The target is a PA2169 family four-helix-bundle protein from Candidatus Manganitrophaceae.

Target sequence: MEYKGAIMRDDEIVEALNDLIETDHNAIGAYNTAIDGLDKHPTLRDSFITFRGDHERHVRELSPFVRQYGGDPEKKPGGMGVLQKGWTAVSKLGGADAILSAMVSNEESAVSAYEAGATKNFPPDILQYVQRGLQDERKHLAYCKSEYERLKKAA

Starting binder sequence: MTREEREEAGMKWFFKALIKSIKEETGITSKRGIAFEVPDFMDWFMHKSPGSQDQYMALIDNPNVTEEMVAAFVERKYSQFLAWRAAQ

Computed backbone of the complex, before any changes:
């Protein structure tokens, strides 16, 4: 690398990308649990299947960069992802609006991780995917908040 | 226990203790009330309680972690959450 200052080292790129990939694995696990609770809400369930697909795509898009920079892509949720699945499972006791409340919190975690990633000085090709991922997470969060309010009013 | 076994057991112990603390501290006993209180606490735990995630992971990193250790941690955190929420 010929630049000075803000250039990320290869190990920094690997670490930052794997934080995002782990976040996506955590979200996939939480969405699996949420989807299992939504048989009576097929439109919401279908949206969550799409959002789970977005997280899966993020893993597929970022993993090649991890390998390019000499790392091994994260393959599974972290310990906090296990807790995210747990509280999502508890939320199923309360119906769809409770599930949405749990997913708001889970997607706030994803937004926070992607916002942190977007502040890093990634190479432009990587940053493009990180910024697109951040927009996906913001859309997921906004949807979950909007649907929560809609179902709460209809109750 | 392996690390994976501790993660799964820890999760179960965590939410068992949390639900017990919710009932004891607030009187909420309905399934729906618990289902909303748990994510409210978890949002605070994850986003508004610095160090809490690291403290929990340190428990899970301990190969000798017990249900009593996790329960004591959760009871303390839920009390902190209630104090935090009351101050909002």
């Amino acid at each position: 690398m010929e630049y000075k200052g803000a250039i990320m080292r290869d190990d920094e790129i690997v670490e930052a990308l794997n934080d995002l990939i782990e976040t996506d694995h955590n979200a996939i696990g939480a969405y699996n649990t949420a989807i299992d609770g939504l048989d009576k809400h097929p439109t919401l369930r279908d949206s969550f299947i799409t959002f789970r697909g977005d997280h899966e795509r993020h893993v597929r898009e970022l993993s090649p960069f991890v390998r390019q920079y000499g790392g091994d892509p994260e393959k599974k949720p972290g310990g906090m992802g296990v807790l995210q699945k747990g509280w999502t499972a508890v939320s199923k006791l309360g119906g769809a609006d409770a599930i949405l409340s749990a997913m708001v919190s889970n997607e706030e975690s994803a937004v926070s991780a992607y916002e942190a990633g977007a502040t890093k000085n990634f190479p432009p090709d990587i940053l493009q995917y990180v910024q697109r991922g951040l927009q996906d997470e913001r859309k997921h969060l906004a949807y979950c908040k909007s649907e929560y309010e809609r179902l709460k009013k209809a109750a | 226990m392996t690390r994976e076994e501790r993660e799964e057991a820890g999760m179960k112990w965590f939410f068992k203790a949390l639900i017990k603390s919710i009932k004891e501290e607030t009187g909420i006993t309905s399934k729906r009330g618990i289902a909303f209180e748990v994510p409210d606490f978890m949002d605070w735990f994850m986003h508004k309680s610095p160090g809490s995630q690291d403290q929990y992971m340190a428990l899970i990193d301990n190969p000798n972690v017990t249900e009593e250790m996790v329960a004591a941690f959760v009871e303390r955190k839920y009390s902190q959450f209630l104090a935090w929420r009351a101050a909002q």

All structures and binding effects described here are computed predictions rather than laboratory measurements.

## Mutant 1: positions 8, 15, 45 and 53

Under the binder substitutions Glu8→Ile, Phe15→Met, Phe45→Leu and Gln53→Asp, predicted binding is essentially unaffected. In helix 1, Met15 keeps phenylalanine's contacts with target Leu83, Gly86 and Trp87 but loses Val90. Positions 8 and 45 were marginal already, and Asp53 still meets target Met80. The reference, meaning the best design so far, remains the starting binder.

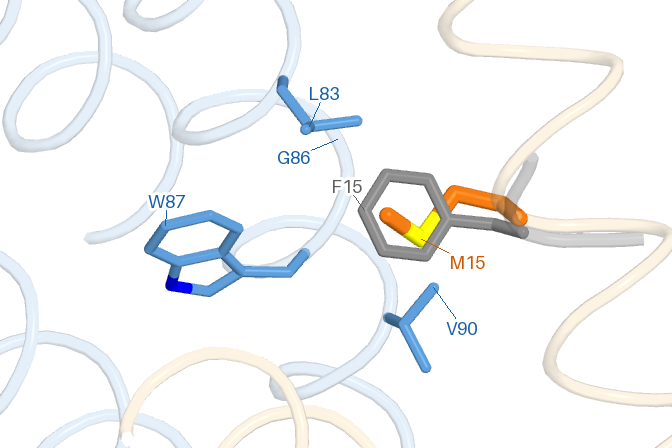
Phe15→Met beside target Leu83, Gly86, Trp87 and Val90, with the old side chain gray, the new orange and the target blue. Dashes in these pictures mark polar contacts in a single prediction; the text follows the consensus of the predictions, so the two can differ.

## Mutant 2: position 15

Once Phe15→Asp is made, the binder is predicted to grip the target more tightly than the reference does. Aspartate keeps only target Gly86 and Val90, and a charge is an unlikely partner for this nonpolar patch. The benefit may be indirect: binder Phe14 now reaches target Trp87, while Pro39 and Met42 gain contacts with target Ser101 and Ala102, respectively. This becomes the reference.

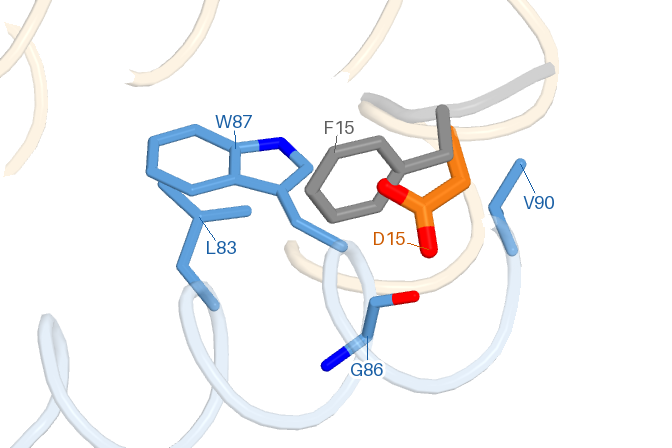
Phe15→Asp beside target Leu83, Gly86, Trp87 and Val90.

## Mutant 3: position 57

With Met57→Lys in place, predicted binding falls. Methionine in helix 3 lies against target Gly79 and Met80, whereas lysine makes no lasting contact, probably because its charged tip prefers water. Met57 stays.

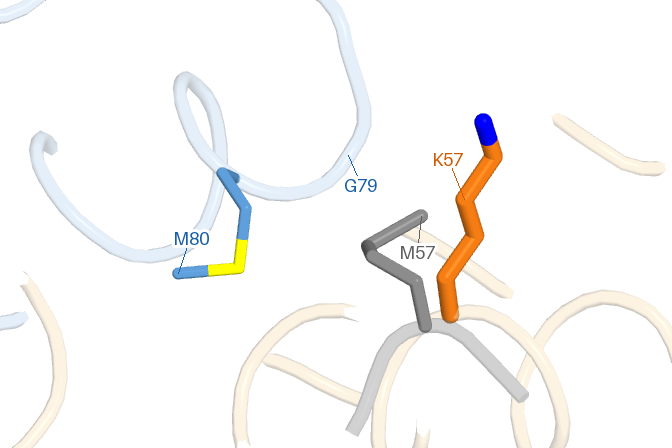
Met57→Lys beside target Gly79 and Met80.

## Mutant 4: position 43

The binder carrying Asp43→Glu matches the reference in predicted binding. Either acid in helix 2 hydrogen-bonds to target Ser105 and sits near the like charge of Glu108, so the extra length changes little. Asp43 stays.

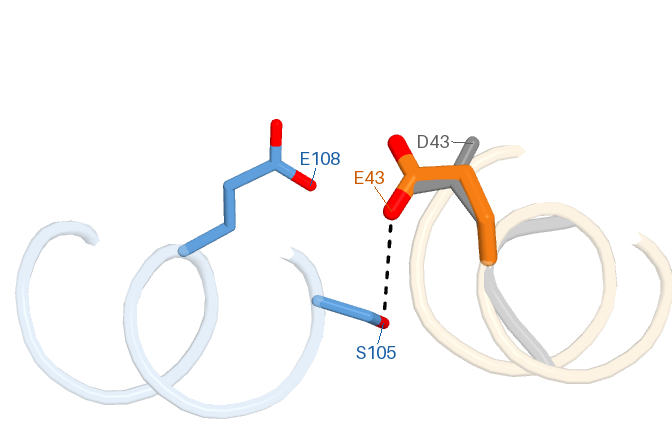
Asp43→Glu beside target Ser105 and Glu108.

## Mutant 5: position 38

With Val38→Thr, the modelled binder grips the target less well. Both residues contact target Trp87 and Val90 from helix 2. Threonine has valine's shape but trades a methyl for a hydroxyl, which is presumably costly against nonpolar neighbors. Val38 stays.

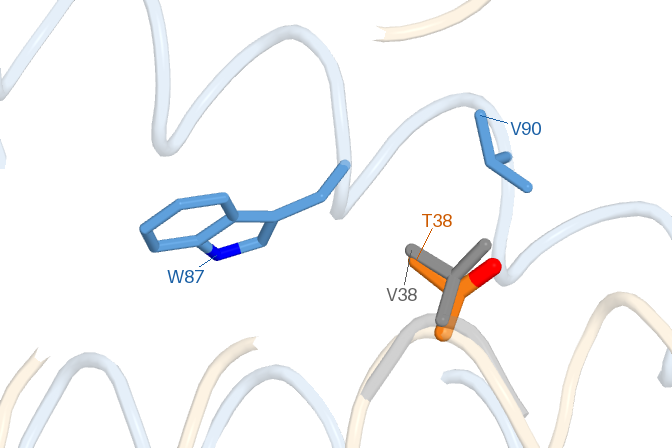
Val38→Thr beside target Trp87 and Val90.

## Mutant 6: position 11

The Met11→Phe mutant is predicted to bind far less strongly than the reference. The ring meets the same target residues, Val82, Leu83 and Gly86, but binder Asp15 loses target Gly86 and Met42 loses target Ser105. Rigid bulk in helix 1 may disturb how the binder seats. Met11 stays.

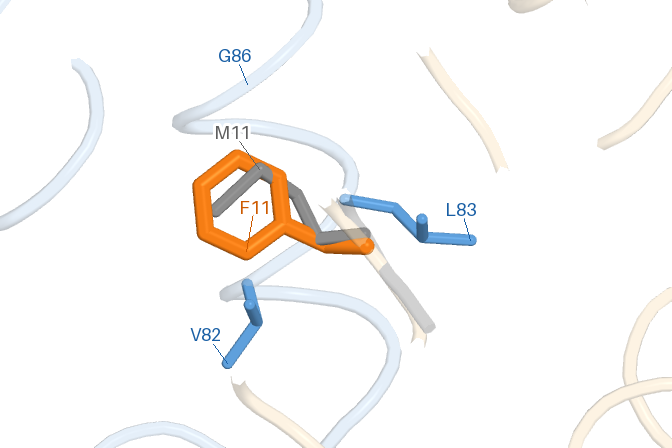
Met11→Phe beside target Val82, Leu83 and Gly86.

## Mutant 7: position 35

Under Ala35→Lys, predicted binding is much worse. Alanine in helix 2 nestles against target Ser91 and Leu93. Lysine instead reaches Gly94 and Ala98 and forms a salt bridge with Asp97. Meanwhile, binder Arg32 loses its hydrogen bond to the target backbone, and Val38 and Pro39 lose packing, suggesting that the long side chain displaces its neighbors. Ala35 stays.

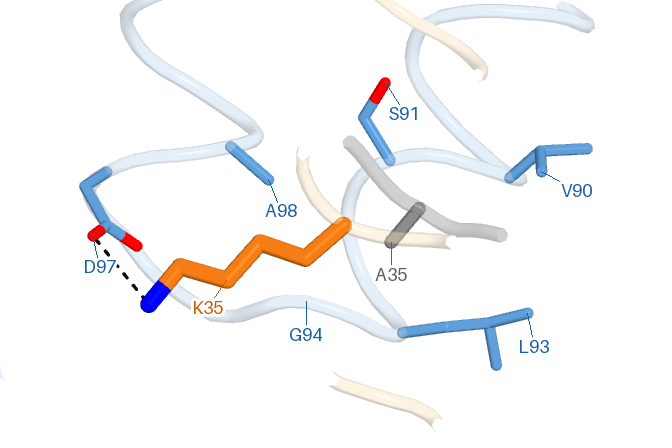
Ala35→Lys beside target Ser91, Leu93, Gly94, Asp97 and Ala98.

## Mutant 8: positions 31, 32, 43 and 47

Once Lys31→Asp, Arg32→Asn, Asp43→Ser and His47→Leu are made, the expected grip is about as tight as the reference's. Along helix 2, Asn32 gives up the salt bridge to target Asp97, and Leu47 loses a hydrogen bond to the target's Ser105 backbone. However, Asp31 settles against target Leu93, and Ser43 replaces repulsion from target Glu108 with a hydrogen bond. Gains and losses may cancel; none of these substitutions is kept.

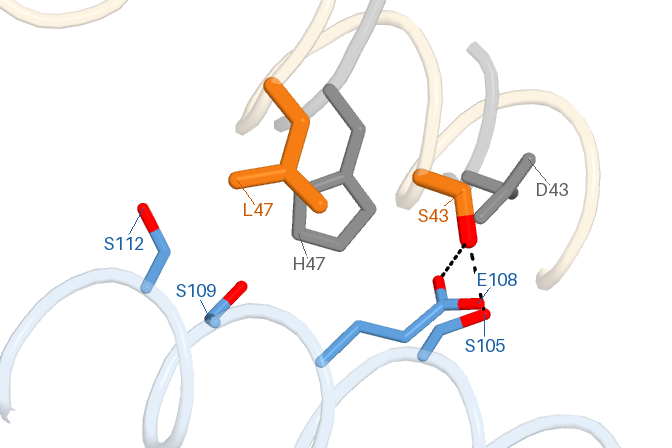
His47→Leu and Asp43→Ser beside target Ser105, Glu108, Ser109 and Ser112.

## Mutant 9: position 15

With Asp15→Pro in place, predicted binding falls sharply. Proline only grazes target Gly86 and Val90, while binder Met11 and Phe14 lose target Leu83 and Trp87, respectively. Lacking a backbone NH, proline probably distorts helix 1. Asp15 stays.

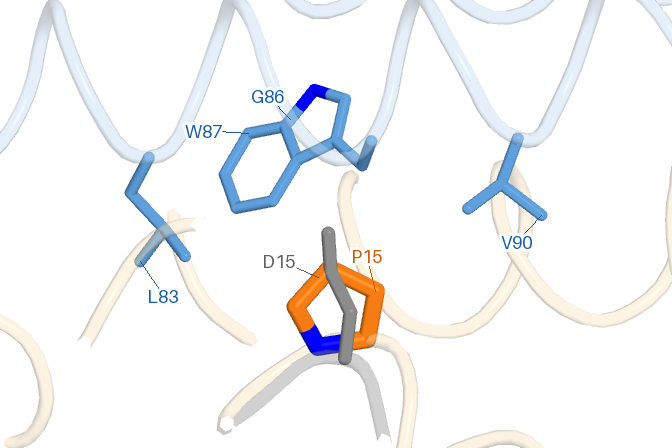
Asp15→Pro beside target Leu83, Gly86, Trp87 and Val90.

## Mutant 10: position 32

The binder carrying Arg32→Tyr underperforms the reference in predicted binding. Tyrosine rests on target Gly94 but loses arginine's hydrogen bond to that backbone and its salt bridge to Asp97. Those losses plausibly matter, although mutant 8 tolerated them alongside other changes. Arg32 stays.

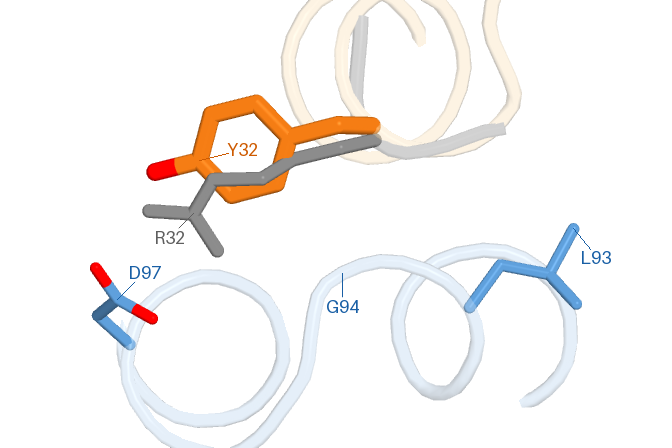
Arg32→Tyr beside target Leu93, Gly94 and Asp97.

## Mutant 11: positions 7, 11, 18 and 42

With Glu7→Ile, Met11→Ile, Leu18→Lys and Met42→Glu, the predicted grip is far worse. The bound arrangement is too uncertain to assign new contacts. In the reference, binder Met42 lies against target Trp87 and Leu18 brushes it, so placing charges there may hurt, but no single substitution can be blamed. The reference stands.

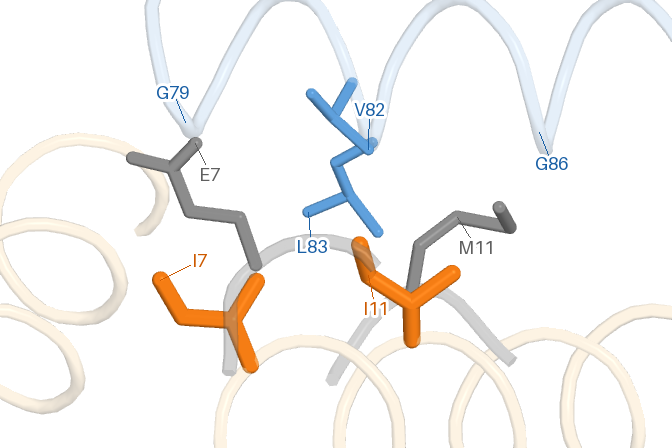
Met11→Ile and Glu7→Ile, overlaid on the earlier design's pose, beside target Gly79, Val82, Leu83 and Gly86.

## Mutant 12: position 39

The Pro39→Phe mutant is expected to bind less strongly than the reference. Proline in helix 2 touches target Ser101 and Ala102. Phenylalanine keeps only Ser101, and binder Met42 loses target Ser105, suggesting that the ring is too large here. Pro39 stays.

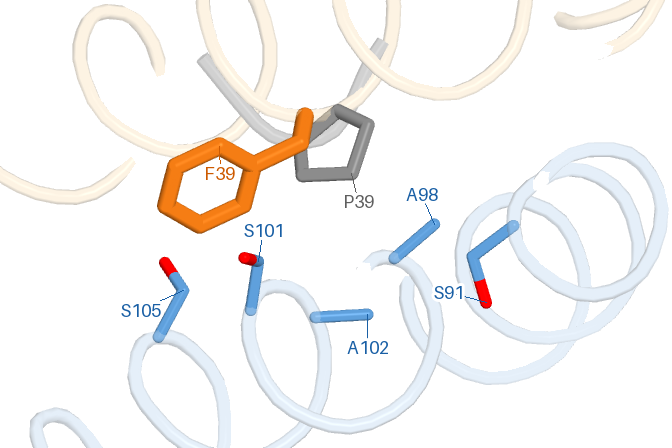
Pro39→Phe beside target Ser91, Ala98, Ser101, Ala102 and Ser105.

## Mutant 13: position 56

Under Tyr56→Val, computed binding is much worse. Tyrosine reaches from helix 3 to target Leu83, whereas the shorter valine merely brushes Met80. Binder Glu7, Met11 and Phe14 also lose contacts, so the ring may help position helix 1. Tyr56 stays.

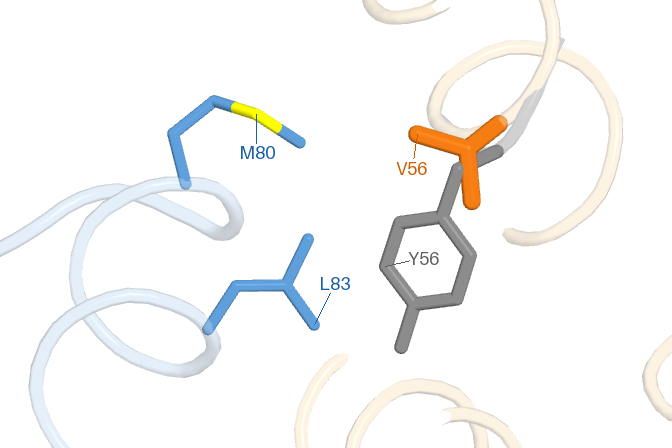
Tyr56→Val beside target Met80 and Leu83.

## Mutant 14: position 39

Once Pro39→Asn is made, the binder is predicted to hold the target more tightly than the reference does. Asparagine retains contact with target Ala102 and adds hydrogen bonds to Trp87 and the Ala98 backbone. Its compact amide can both donate and accept, which neither proline's nor phenylalanine's side chain can do, and this likely outweighs some lost packing elsewhere. This becomes the reference.

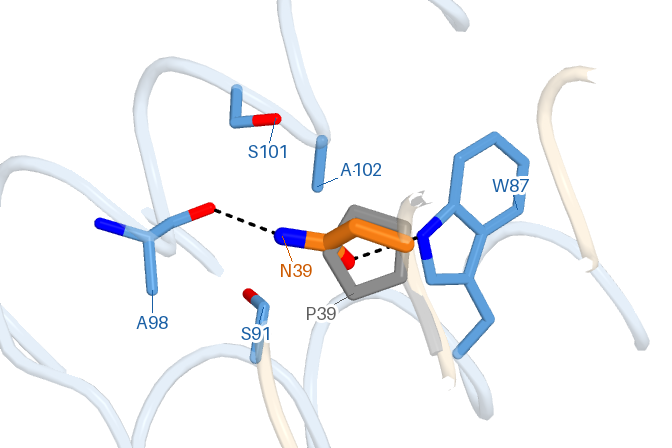
Pro39→Asn beside target Trp87, Ser91, Ala98, Ser101 and Ala102.

## Mutant 15: positions 10, 11, 14 and 15

With Gly10→Val, Met11→Ser, Phe14→Leu and Asp15→Phe in place, predicted binding rises. Aspartate had come to contact only target Val90; the restored phenylalanine also covers Leu83, Gly86 and Trp87. Ser11 only skims the target, Leu14 keeps target Leu83, and Val10 makes no stable contact. Since removing Phe15 helped earlier, its value may depend on smaller neighbors at 11 and 14, though the effects cannot be separated. All four enter the reference.

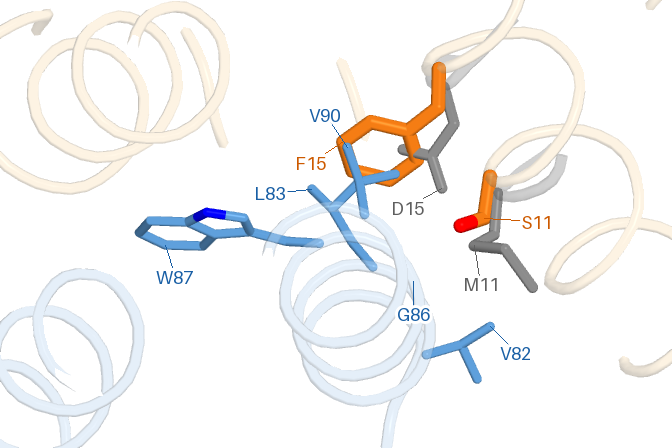
Asp15→Phe and Met11→Ser beside target Val82, Leu83, Gly86, Trp87 and Val90.

## Mutant 16: positions 14, 36, 43 and 46

The binder carrying Leu14→Met, Phe36→Thr, Asp43→Leu and Met46→Val falls short of the reference in predicted binding. Met14 still meets target Leu83. In helix 2, Thr36 loses target Asp97 and Ala98, Val46 loses Met80 and Gln84, and Leu43 trades a hydrogen bond to Ser105 for contact with Trp87. These losses probably add up, despite a new salt bridge between binder Glu8 and target Lys85. The reference stands.

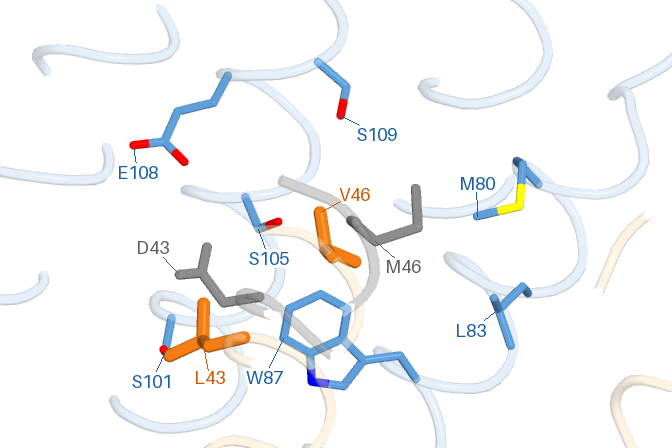
Asp43→Leu and Met46→Val beside target Met80, Leu83, Trp87, Ser105 and Glu108.

## Mutant 17: position 36

With Phe36→Tyr, the predicted grip is about the same. Both rings lie against target Asp97 and Ala98. Tyrosine adds a hydrogen bond to Asp97, which perhaps only replaces bonds to water. Phe36 stays.

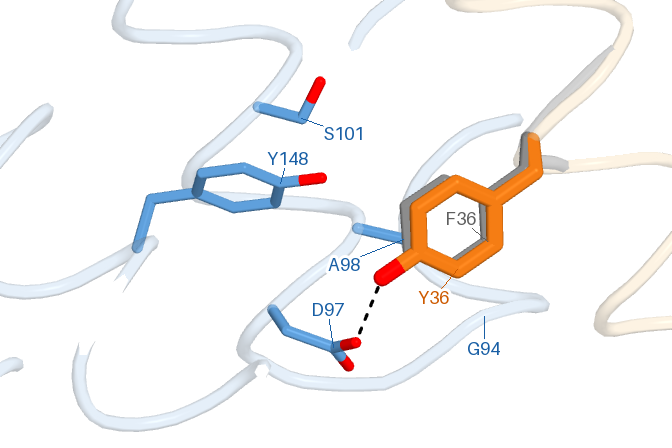
Phe36→Tyr beside target Gly94, Asp97, Ala98, Ser101 and Tyr148.

## What the target asks of a binder

The best design is mutant 15, which differs from the start by Gly10→Val, Met11→Ser, Phe14→Leu and Pro39→Asn. It is predicted to bind far better than the starting binder, with a confidently modelled interface.

Final binder sequence: MTREEREEAVSKWLFKALIKSIKEETGITSKRGIAFEVNDFMDWFMHKSPGSQDQYMALIDNPNVTEEMVAAFVERKYSQFLAWRAAQ

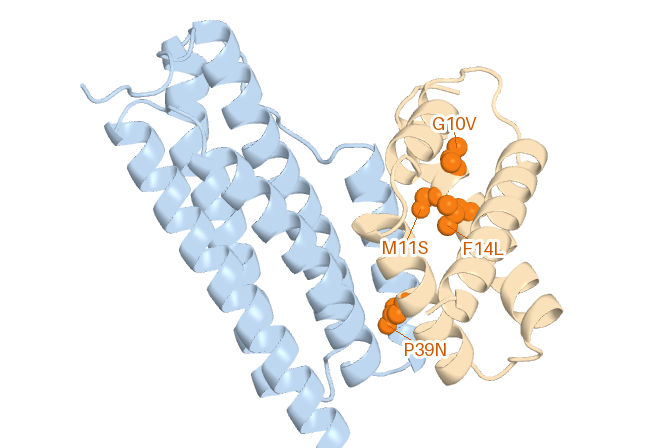
The final complex, with the target pale blue, the binder pale orange and side chains that differ from the start as orange spheres.

The predictions favor nonpolar cover for target Gly79, Met80, Leu83, Trp87 and Val90. The binder supplies it through Leu14, Phe15, Val38, Met42, Met46, a large ring at 56 and methionine at 57. Phe15 appears to suit the company of smaller residues at 11 and 14.

Along helix 2, they favor a small residue at 35, an aromatic ring at 36 and asparagine at 39 to hydrogen-bond with target Trp87 and Ala98. Binder Arg32 pairs with target Asp97, and Asp43 and His47 bond to target Ser105, although these three can be exchanged as part of a group.

They disfavor bulk at binder positions 11, 35 and 39, proline at 15, tyrosine at 32, a short side chain at 56, and polar replacements at 38 and 57. An added salt bridge or hydrogen bond is not enough in itself, and seems to help only when the surrounding fit largely survives.